# Shaping an antibody interface against a DapH/DapD/GlmU-related protein

An arginine, with its long stem and positively charged tip, sits among the loops of a bacterial DapH/DapD/GlmU-related protein, the target of this antibody Fv design. All structures and binding effects described here are computed, and none has been tested by experiment.

Target sequence: MFETMNHLPSEDGRIVDKGSPIVVEDDVWIGAGAILLPGVRIGRGAIVAAGAVVTKDVPAFARVGGVPATPLN

Starting design: VH: EVQLQQSGPELEKPGASVKISCMASGYTSTDVDMNWVKQSNGKSLEWIGNIRPSNGVTRYNQKFKDKATLTVDKSSSTAYMQLKSLTSEDSAVYYCARAGDDSGDWWILEYWGQGTSVTVSS VL: DIVMTQSPATLSVTPGDRVSLSCRASQSNIQYVHWYQQKSHESPRLLIKYNEPTGIPSRFSGSGSGSDFTLSINSVEPEDVGVYYCQNYLGWELTFGSGTKLEIK

A model of the two together, with the target as the first chain:
Amino acid sequence: MFETMNHLPSEDGRIVDKGSPIVVEDDVWIGAGAILLPGVRIGRGAIVAAGAVVTKDVPAFARVGGVPATPLN
Amino acid sequence: EVQLQQSGPELEKPGASVKISCMASGYTSTDVDMNWVKQSNGKSLEWIGNIRPSNGVTRYNQKFKDKATLTVDKSSSTAYMQLKSLTSEDSAVYYCARAGDDSGDWWILEYWGQGTSVTVSS
Amino acid sequence: DIVMTQSPATLSVTPGDRVSLSCRASQSNIQYVHWYQQKSHESPRLLIKYNEPTGIPSRFSGSGSGSDFTLSINSVEPEDVGVYYCQNYLGWELTFGSGTKLEIK
């Protein structure tokens, strides 16, 4: 699956970004049902496992998963 | 080209506070974090924390969360670090540093200020 | 706590020597470190990211993965004198290595 970002809920069906944009760099893989909190940046080539809740920036080539997301080996 | 200009040297007494400034010039994105780094006498480099100018969100190294307070003034493109309850262990050179504006490698510090020396006299 | 230990602490060399500076992390499964050079009375300067030179002389190169990383200089020049640091974003923090001072004999 090449879905690079899941959207957060908004008041009128649009994404509401109160000055805290989510940034997803190139070649990121984001698993189904992952949640990215406002202001989080996902580095190049990172992998976010399905169902993860990402609360902190993820560096390039890192693999993270879980709730809250933590590094995976 | 981004340039970072820090405030001048500080000489303080134990127990005092000091506030160091870092002014960014050139093209600078407010979505690139400003980082602060301590260099202890010798060569030890320690990351203190960072602040995102666009929203003021801070992150701290656990070691420094009760020592340093990071703020930003977007209108002047100036970041600040306040150090409180100074001791001789706070005597060091302090750098501001950040990634490039177009870099997806925001944790890689491409631009550095010239450093600010803080000396805490006993 | 995650630390990166560089060895040797000081390396004295002759111009033209091939040298290797070691960086070892207390965490495994690290793909890259980034290297900075600090000359006397200057700020640190980014030298290598992702083990690859970025706009710097080709005599510098990085290698390694896991927990062991190396900065190589294939022919040291007098202008290379300074302190070298490895760095990455580890354990949700920016982490610097302990530093290696490179000197000319």
């Amino acid at each position: 699956m090449f879905e690079t970002m899941n959207h957060l809920p908004s008041e009128d069906g649009r994404i509401v970004d109160k000055g805290s944009p989510i940034v997803v760099e190139d070649d990121v893989w984001i698993g189904a049902g992952a949640i990215l909190l406002p202001g989080v940046r996902i580095g190049r080539g990172a992998i976010v496992a399905a169902g993860a809740v990402v609360t902190k920036d993820v560096p390039a080539f890192a693999r993270v998963g879980g709730v809250p997301a933590t590094p995976l080996n | 080209e981004v340039q970072l200009q820090q405030s001048g040297p500080e000489l303080e007494k134990p127990g005092a506070s000091v506030k160091i400034s870092c002014m960014a010039s050139g093209y600078t994105s407010t979505d690139v974090d400003m980082n602060w780094v301590k260099q202890s006498n010798g060569k030890s480099l320690e990351w203190i924390g960072n602040i995102r100018p666009s929203n003021g969100v801070t992150r701290y190294n656990q070691k420094f969360k009760d020592k340093a307070t990071l703020t930003v003034d977007k209108s002047s493109s100036t970041a600040y670090m306040q150090l409180k309850s100074l001791t001789s262990e706070d005597s060091a050179v302090y750098y501001c540093a950040r990634a490039g504006d177009d870099s997806g490698d925001w944790w890689i510090l491409e631009y550095w200020g010239q450093g600010t020396s803080v000396t805490v006299s006993s | 706590d995650i630390v990166m230990t560089q060895s040797p602490a000081t390396l004295s060399v002759t111009p033209g020597d091939r040298v290797s500076l070691s960086c070892r992390a207390s965490q495994s499964n690290i793909q890259y470190v980034h290297w900075y050079q600090q000359k006397s009375h200057e700020s640190p300067r980014l030298l290598i990211k992702y083990n690859e030179p970025t706009g710097i002389p080709s005599r510098f190169s990085g290698s390694g993965s896991g927990s062991d990383f190396t900065l190589s200089i294939n022919s040291v020049e007098p202008e290379d004198v300074g302190v070298y640091y490895c760095q990455n974003y580890l354990g949700w923090e920016l982490t610097f290595g302990s530093g290696t001072k490179l000197e000319i004999k």

The prefixes H: and L: mark the antibody's heavy and light chains, each numbered sequentially. Unprefixed residues, such as that arginine, R41, belong to the target. Each step modifies the best design so far, called the reference. The first reference is the starting design, which has no reliable modelled pose.

## Step 1. L:W92N

L:W92N, in CDR-L3, is predicted to strengthen binding greatly. The antibody now adopts a defined pose, with the asparagine lying against K56 and hydrogen bonding to the backbone of D57. A small amide plausibly reaches this polar spot more easily than a bulky indole. The variant becomes the reference.

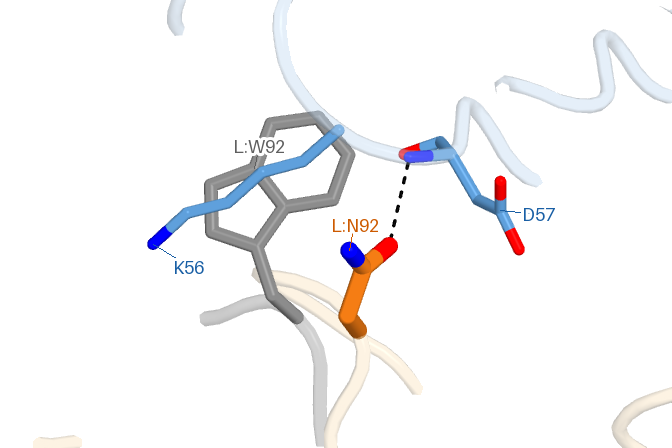
L:W92N near K56 and D57, with the old binder laid onto the new pose, the old side chain gray, the new one orange and target residues blue. Dashes in these pictures mark polar contacts in a single prediction; only those that persist from model to model count as bonds in the text.

## Step 2. H:D33I

With H:D33I in CDR-H1, the modelled interface deteriorates sharply. The aspartate forms a salt bridge with R41, which isoleucine cannot do, and the variant has no dependable pose. That charge pair probably helps position the heavy chain at this stage. The aspartate stays.

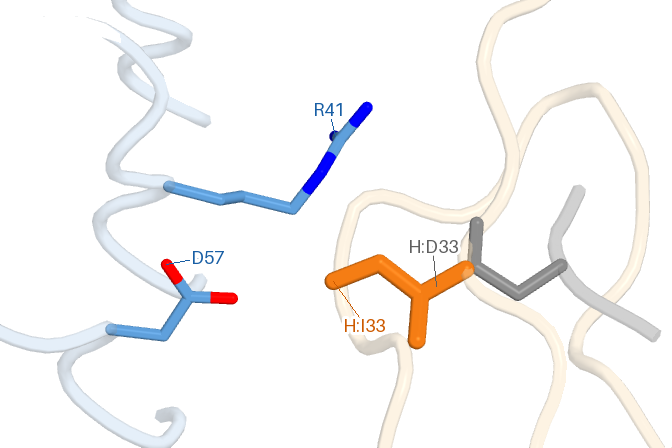
H:D33I beside R41 and D57.

## Step 3. L:Y50W

The CDR-L2 substitution L:Y50W is predicted to weaken binding greatly. Tyrosine rests against A60 and F61; tryptophan keeps both and reaches R44, but the pose moves. Although new contacts form, including a backbone hydrogen bond between H:G104 and R44, H:W106 loses its hydrogen bond to D57 and L:Y32 leaves F61. The larger ring seems to gain its reach at the expense of better interactions, and it is not kept.

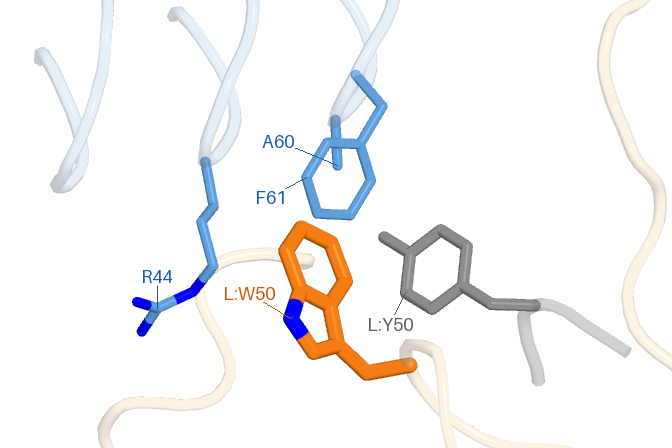
L:Y50W with R44, A60 and F61, the old binder laid onto the new pose.

## Step 4. H:G104R

The modelled interface deteriorates severely with H:G104R in CDR-H3. Glycine only grazes E25, and arginine, despite its complementary charge, finds no lasting partner. The pose shifts, breaking the H:D33 salt bridge to R41 and the contact of L:N29 with N73. The loop may need glycine's small size or backbone freedom. The reference stands.

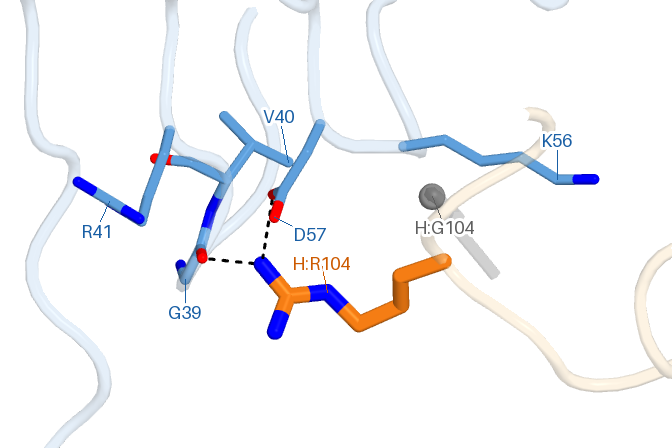
H:G104R with G39, V40, R41, K56 and D57, the old binder laid onto the new pose.

## Step 5. H:R52L, L:Y32H and L:G91S

Together, H:R52L, L:Y32H and L:G91S are predicted to weaken binding. In CDR-H2, leucine removes a positive charge close to R41 but also loses the arginine's packing against it. The CDR-L1 histidine still meets F61, and the CDR-L3 serine brushes K56 as glycine does. Relieving an apparent repulsion is not enough here, though no single substitution can be blamed. All three are discarded.

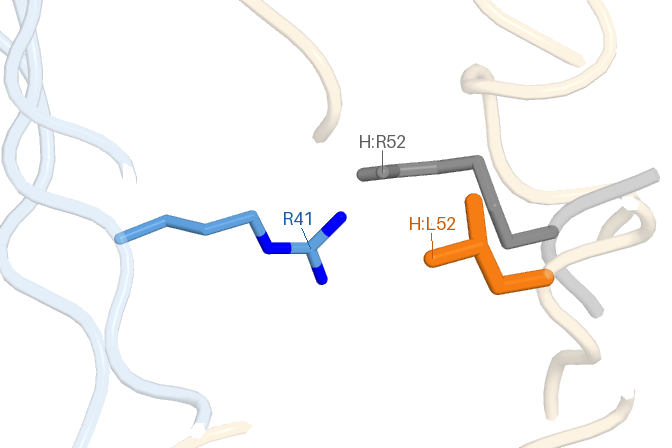
H:R52L beside R41.

## Step 6. L:Y32F

L:Y32F alone makes the modelled interface deteriorate. Phenylalanine packs against F61 just as tyrosine does, while nearby L:N29 loses contact with N73. The tyrosine hydroxyl may help organize CDR-L1, but the contacts give no clear explanation. Tyrosine is retained.

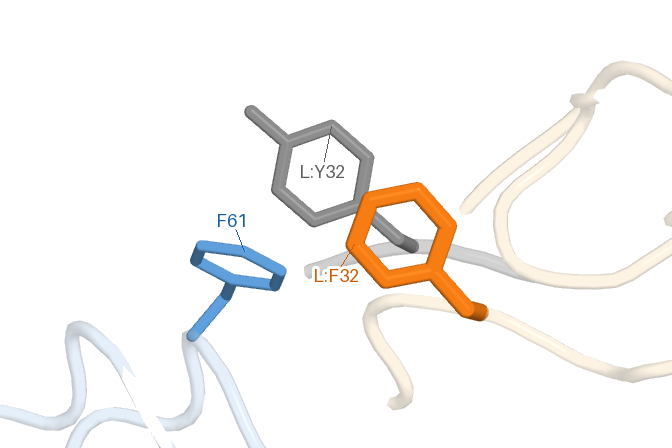
L:Y32F beside F61.

## Step 7. L:N29G

L:N29G, in CDR-L1, is predicted to strengthen binding. Asparagine presses against L72 and N73 at the target's C-terminal end, whereas glycine only skims P71, L72 and N73. Less contact is better here, perhaps because glycine relieves crowding or lets the loop relax. This variant becomes the reference.

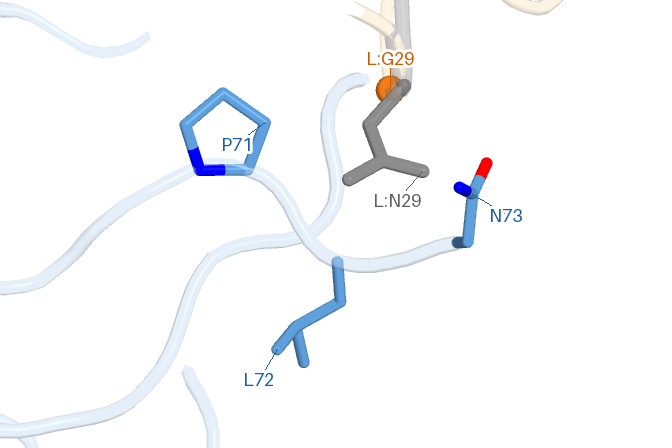
L:N29G near P71, L72 and N73.

## Step 8. H:R52K, L:L90Y and L:G91N

Combining H:R52K, L:L90Y and L:G91N leaves predicted binding about the same. Lysine keeps a positive charge near R41 without arginine's packing. In CDR-L3, tyrosine takes over leucine's contact with P71, and asparagine stays at the fringe of K56. Each may be tolerated, or their effects may cancel. The reference is unchanged.

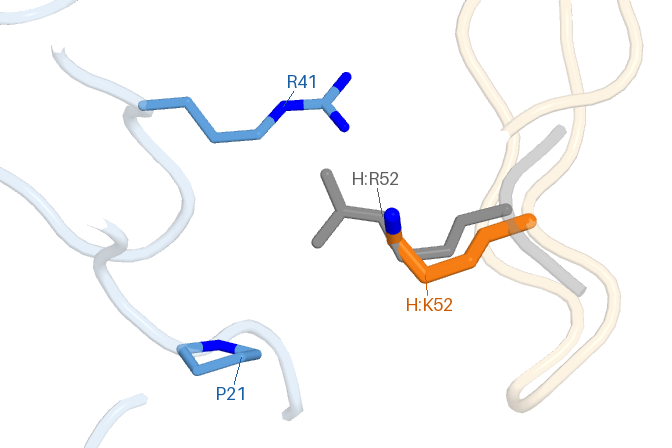
H:R52K near P21 and R41.

## Step 9. H:D33P, H:G104E and L:Y32W

Under H:D33P, H:G104E and L:Y32W, the modelled interface deteriorates drastically. No reliable pose remains. Proline removes the charge that pairs with R41, glutamate brings a negative charge toward E25, and tryptophan enlarges the ring facing F61. Any of these could contribute, and none is kept.

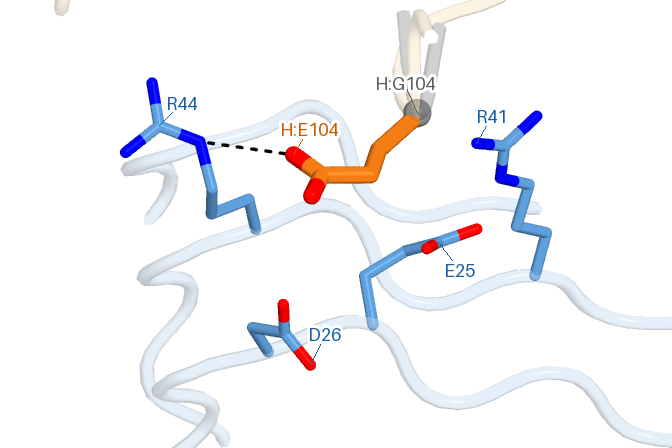
H:G104E with E25, D26, R41 and R44.

## Step 10. H:V57T, H:R59P and L:G91L

H:V57T, H:R59P and L:G91L are together predicted to weaken binding greatly, leaving the pose uncertain. In the reference, H:V57 and L:G91 only graze G19 and K56, respectively. H:R59, in CDR-H2, does more: although close to the positive R41, it forms a salt bridge with D57 and a hydrogen bond to the G39 backbone. Proline can supply neither, making it a likely but unproven cause. The set is dropped.

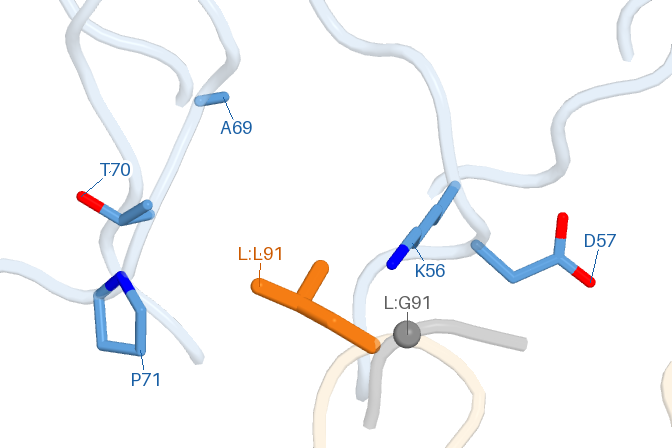
L:G91L with K56, D57, A69, T70 and P71.

## Step 11. L:G91R

On its own, L:G91R causes the modelled interface to deteriorate sharply. A glycine at the edge of K56 gives way to a long side chain of the same charge as that lysine, and no convincing pose is found. Repulsion or bulk may be responsible. Glycine is probably not essential, since asparagine is accommodated in step 8, but it remains in the reference.

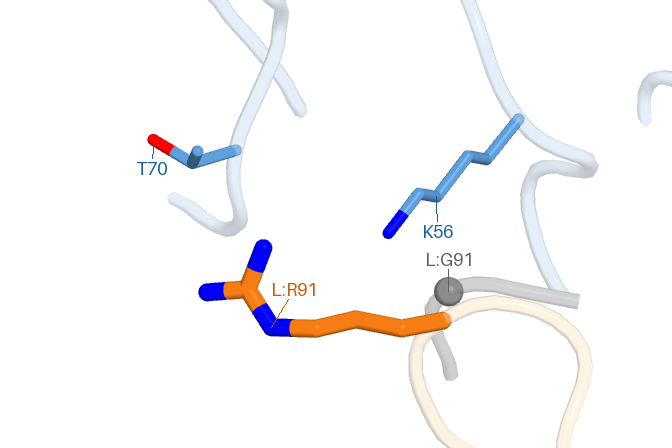
L:G91R near K56 and T70.

## Step 12. H:D33N, H:R52W and L:L90R

A large predicted weakening of binding follows H:D33N, H:R52W and L:L90R. Asparagine neutralizes the partner of R41, tryptophan adds a rigid ring beside it, and arginine puts a charge where leucine meets the nonpolar P71. The pose becomes unreliable, so their separate effects cannot be read. None is adopted.

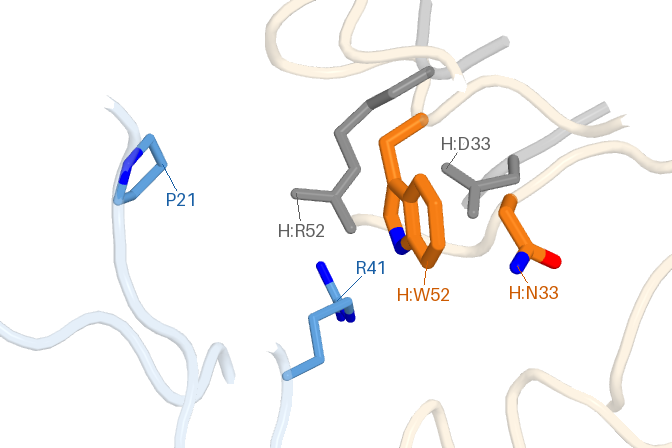
H:R52W and H:D33N near P21 and R41.

## Step 13. H:N55M, H:W106Y and L:Q31W

The modelled interface deteriorates with H:N55M, H:W106Y and L:Q31W. The CDR-H2 methionine settles against P21. The CDR-L1 tryptophan, replacing a glutamine that hardly meets F61 and A62, spreads over P59, A62, R63, V64 and P71 and hydrogen bonds to the L72 backbone.

In CDR-H3, however, H:W106 lies against R41, I42, G43 and D57 and hydrogen bonds to D57. Its tyrosine replacement keeps R41 but bonds to E25 instead. The pose shifts, pulling H:W107 off A60 and L:Y32 off F61. As in step 3, new contacts apparently fail to compensate for those lost at D57 and F61. The reference stands.

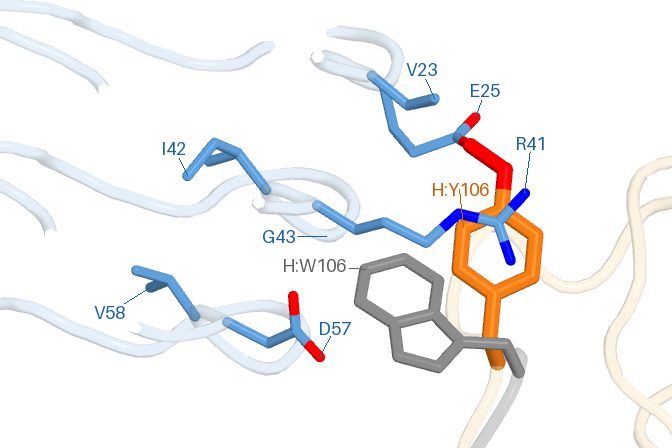
H:W106Y with E25, R41, I42, G43 and D57.

## Step 14. H:S103P

H:S103P, in CDR-H3, is predicted to weaken binding. Serine has no persistent target contact, while proline brushes E25 and R44, and H:D105 gains a salt bridge with R44. These contacts do not explain the loss, although proline's constrained backbone may strain this version of the loop. The variant is set aside.

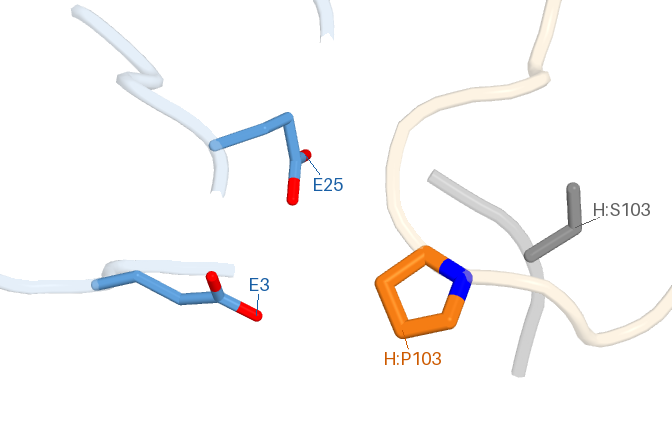
H:S103P with E3 and E25, the old binder laid onto the new pose.

## Step 15. H:D33F, H:G104D and H:D105I

The combination of H:D33F, H:G104D and H:D105I is predicted to weaken binding severely, and no trustworthy pose survives. Phenylalanine cannot form the salt bridge to R41, aspartate brings like charge toward E25, and isoleucine replaces a CDR-H3 aspartate with no stable target contact. The first two positions are already sensitive to single substitutions, so little can be concluded about the third. The set is discarded.

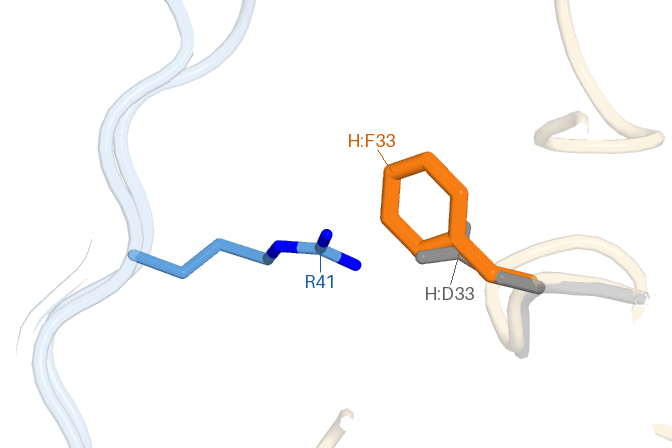
H:D33F near R41, the variant laid onto the earlier design's pose.

## Step 16. H:G56L

With H:G56L in CDR-H2, the modelled interface is essentially unchanged. Neither residue holds a contact with the target, so the added hydrophobic bulk appears to have nothing to pack against. Glycine stays.

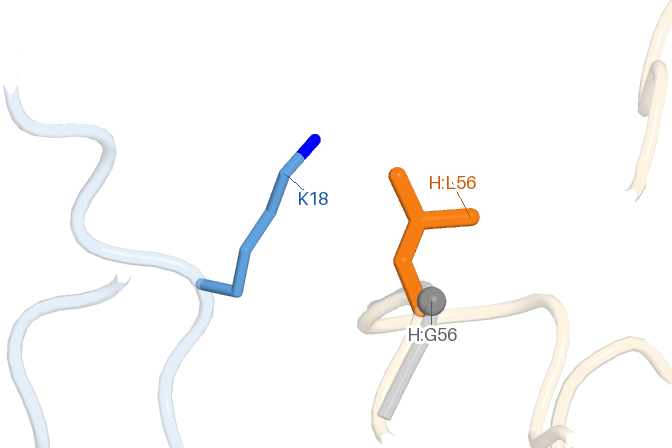
H:G56L with K18, the old binder laid onto the new pose.

## Step 17. H:N55S, H:S103P and H:W107Y

The modelled interface improves with H:N55S, H:S103P and H:W107Y. Serine gives up faint contacts with G19 and P21, and the proline's backbone now hydrogen bonds to R41. In CDR-H3, tryptophan packs against P59 and A60; tyrosine keeps P59 and adds a hydrogen bond to the A60 backbone.

Meanwhile, H:R59 moves away from the like charge of R41, H:W106 leaves I42, and the H:D33 salt bridge to R41 is lost, so that bridge is dispensable in this arrangement. Because H:S103P alone is unfavorable, its effect seems to depend on the accompanying substitutions, and none can be credited separately. All three enter the reference.

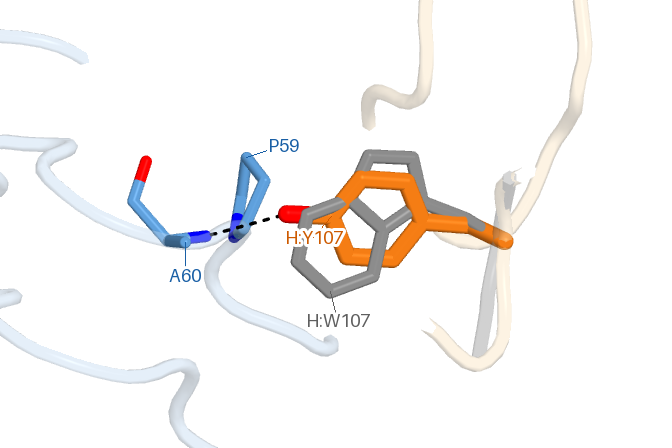
H:W107Y beside P59 and A60.

## Step 18. H:V57S

Predicted binding holds about level with H:V57S in CDR-H2. Valine only grazes G19, and serine loses that touch, which suggests it contributes little. The reference keeps valine.

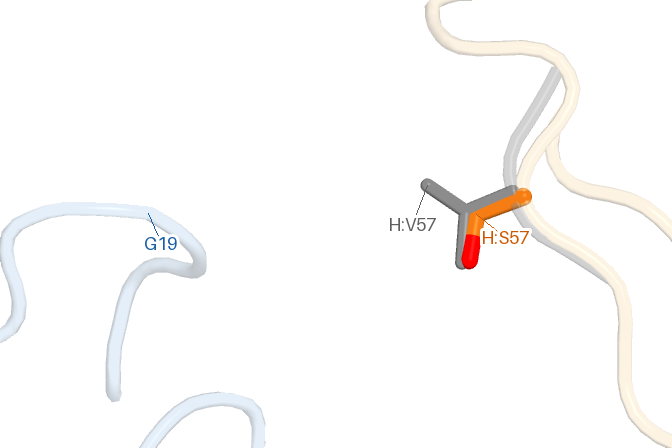
H:V57S near G19.

## The resulting design

The best design is the reference from step 17, carrying L:W92N, L:N29G, H:N55S, H:S103P and H:W107Y. It has a confidently modelled interface and is predicted to bind far more strongly than the start.

Final design: VH: EVQLQQSGPELEKPGASVKISCMASGYTSTDVDMNWVKQSNGKSLEWIGNIRPSSGVTRYNQKFKDKATLTVDKSSSTAYMQLKSLTSEDSAVYYCARAGDDPGDWYILEYWGQGTSVTVSS VL: DIVMTQSPATLSVTPGDRVSLSCRASQSGIQYVHWYQQKSHESPRLLIKYNEPTGIPSRFSGSGSGSDFTLSINSVEPEDVGVYYCQNYLGNELTFGSGTKLEIK

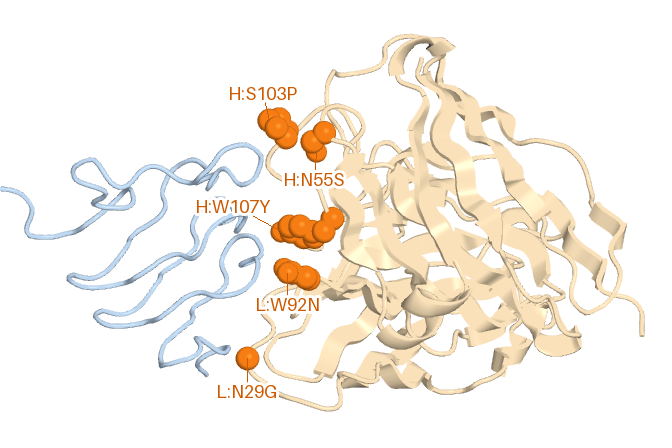
The whole final complex, with the target pale blue, the binder pale orange and side chains that differ from the start as orange spheres.

## What the target wants from a binder

The predictions favor surrounding D57 with polar partners: a salt bridge from H:R59, hydrogen bonds from H:W106 and L:Y89, and a backbone hydrogen bond from the small amide of L:N92, which also packs against K56. R41 is met by the ring of H:W106 and the backbone of H:P103, with the like charge of H:R52 tolerated nearby. R44 pairs with the acidic H:D105.

Along P59, A60 and F61, the models favor tyrosines at H:107, L:50 and L:32, which offer flat packing surfaces and, at H:107, a hydrogen bond to the target backbone. P71 takes nonpolar contact from L:L90, while glycine suits L:29 beside the target's C-terminal end.

The predictions argue against arginine at L:91, charged replacements for H:G104, and larger rings that gain contacts while drawing the binder off D57 and F61. They also favor keeping H:D33: every variant replacing it loses its pose, although all were made while its salt bridge to R41 was still present.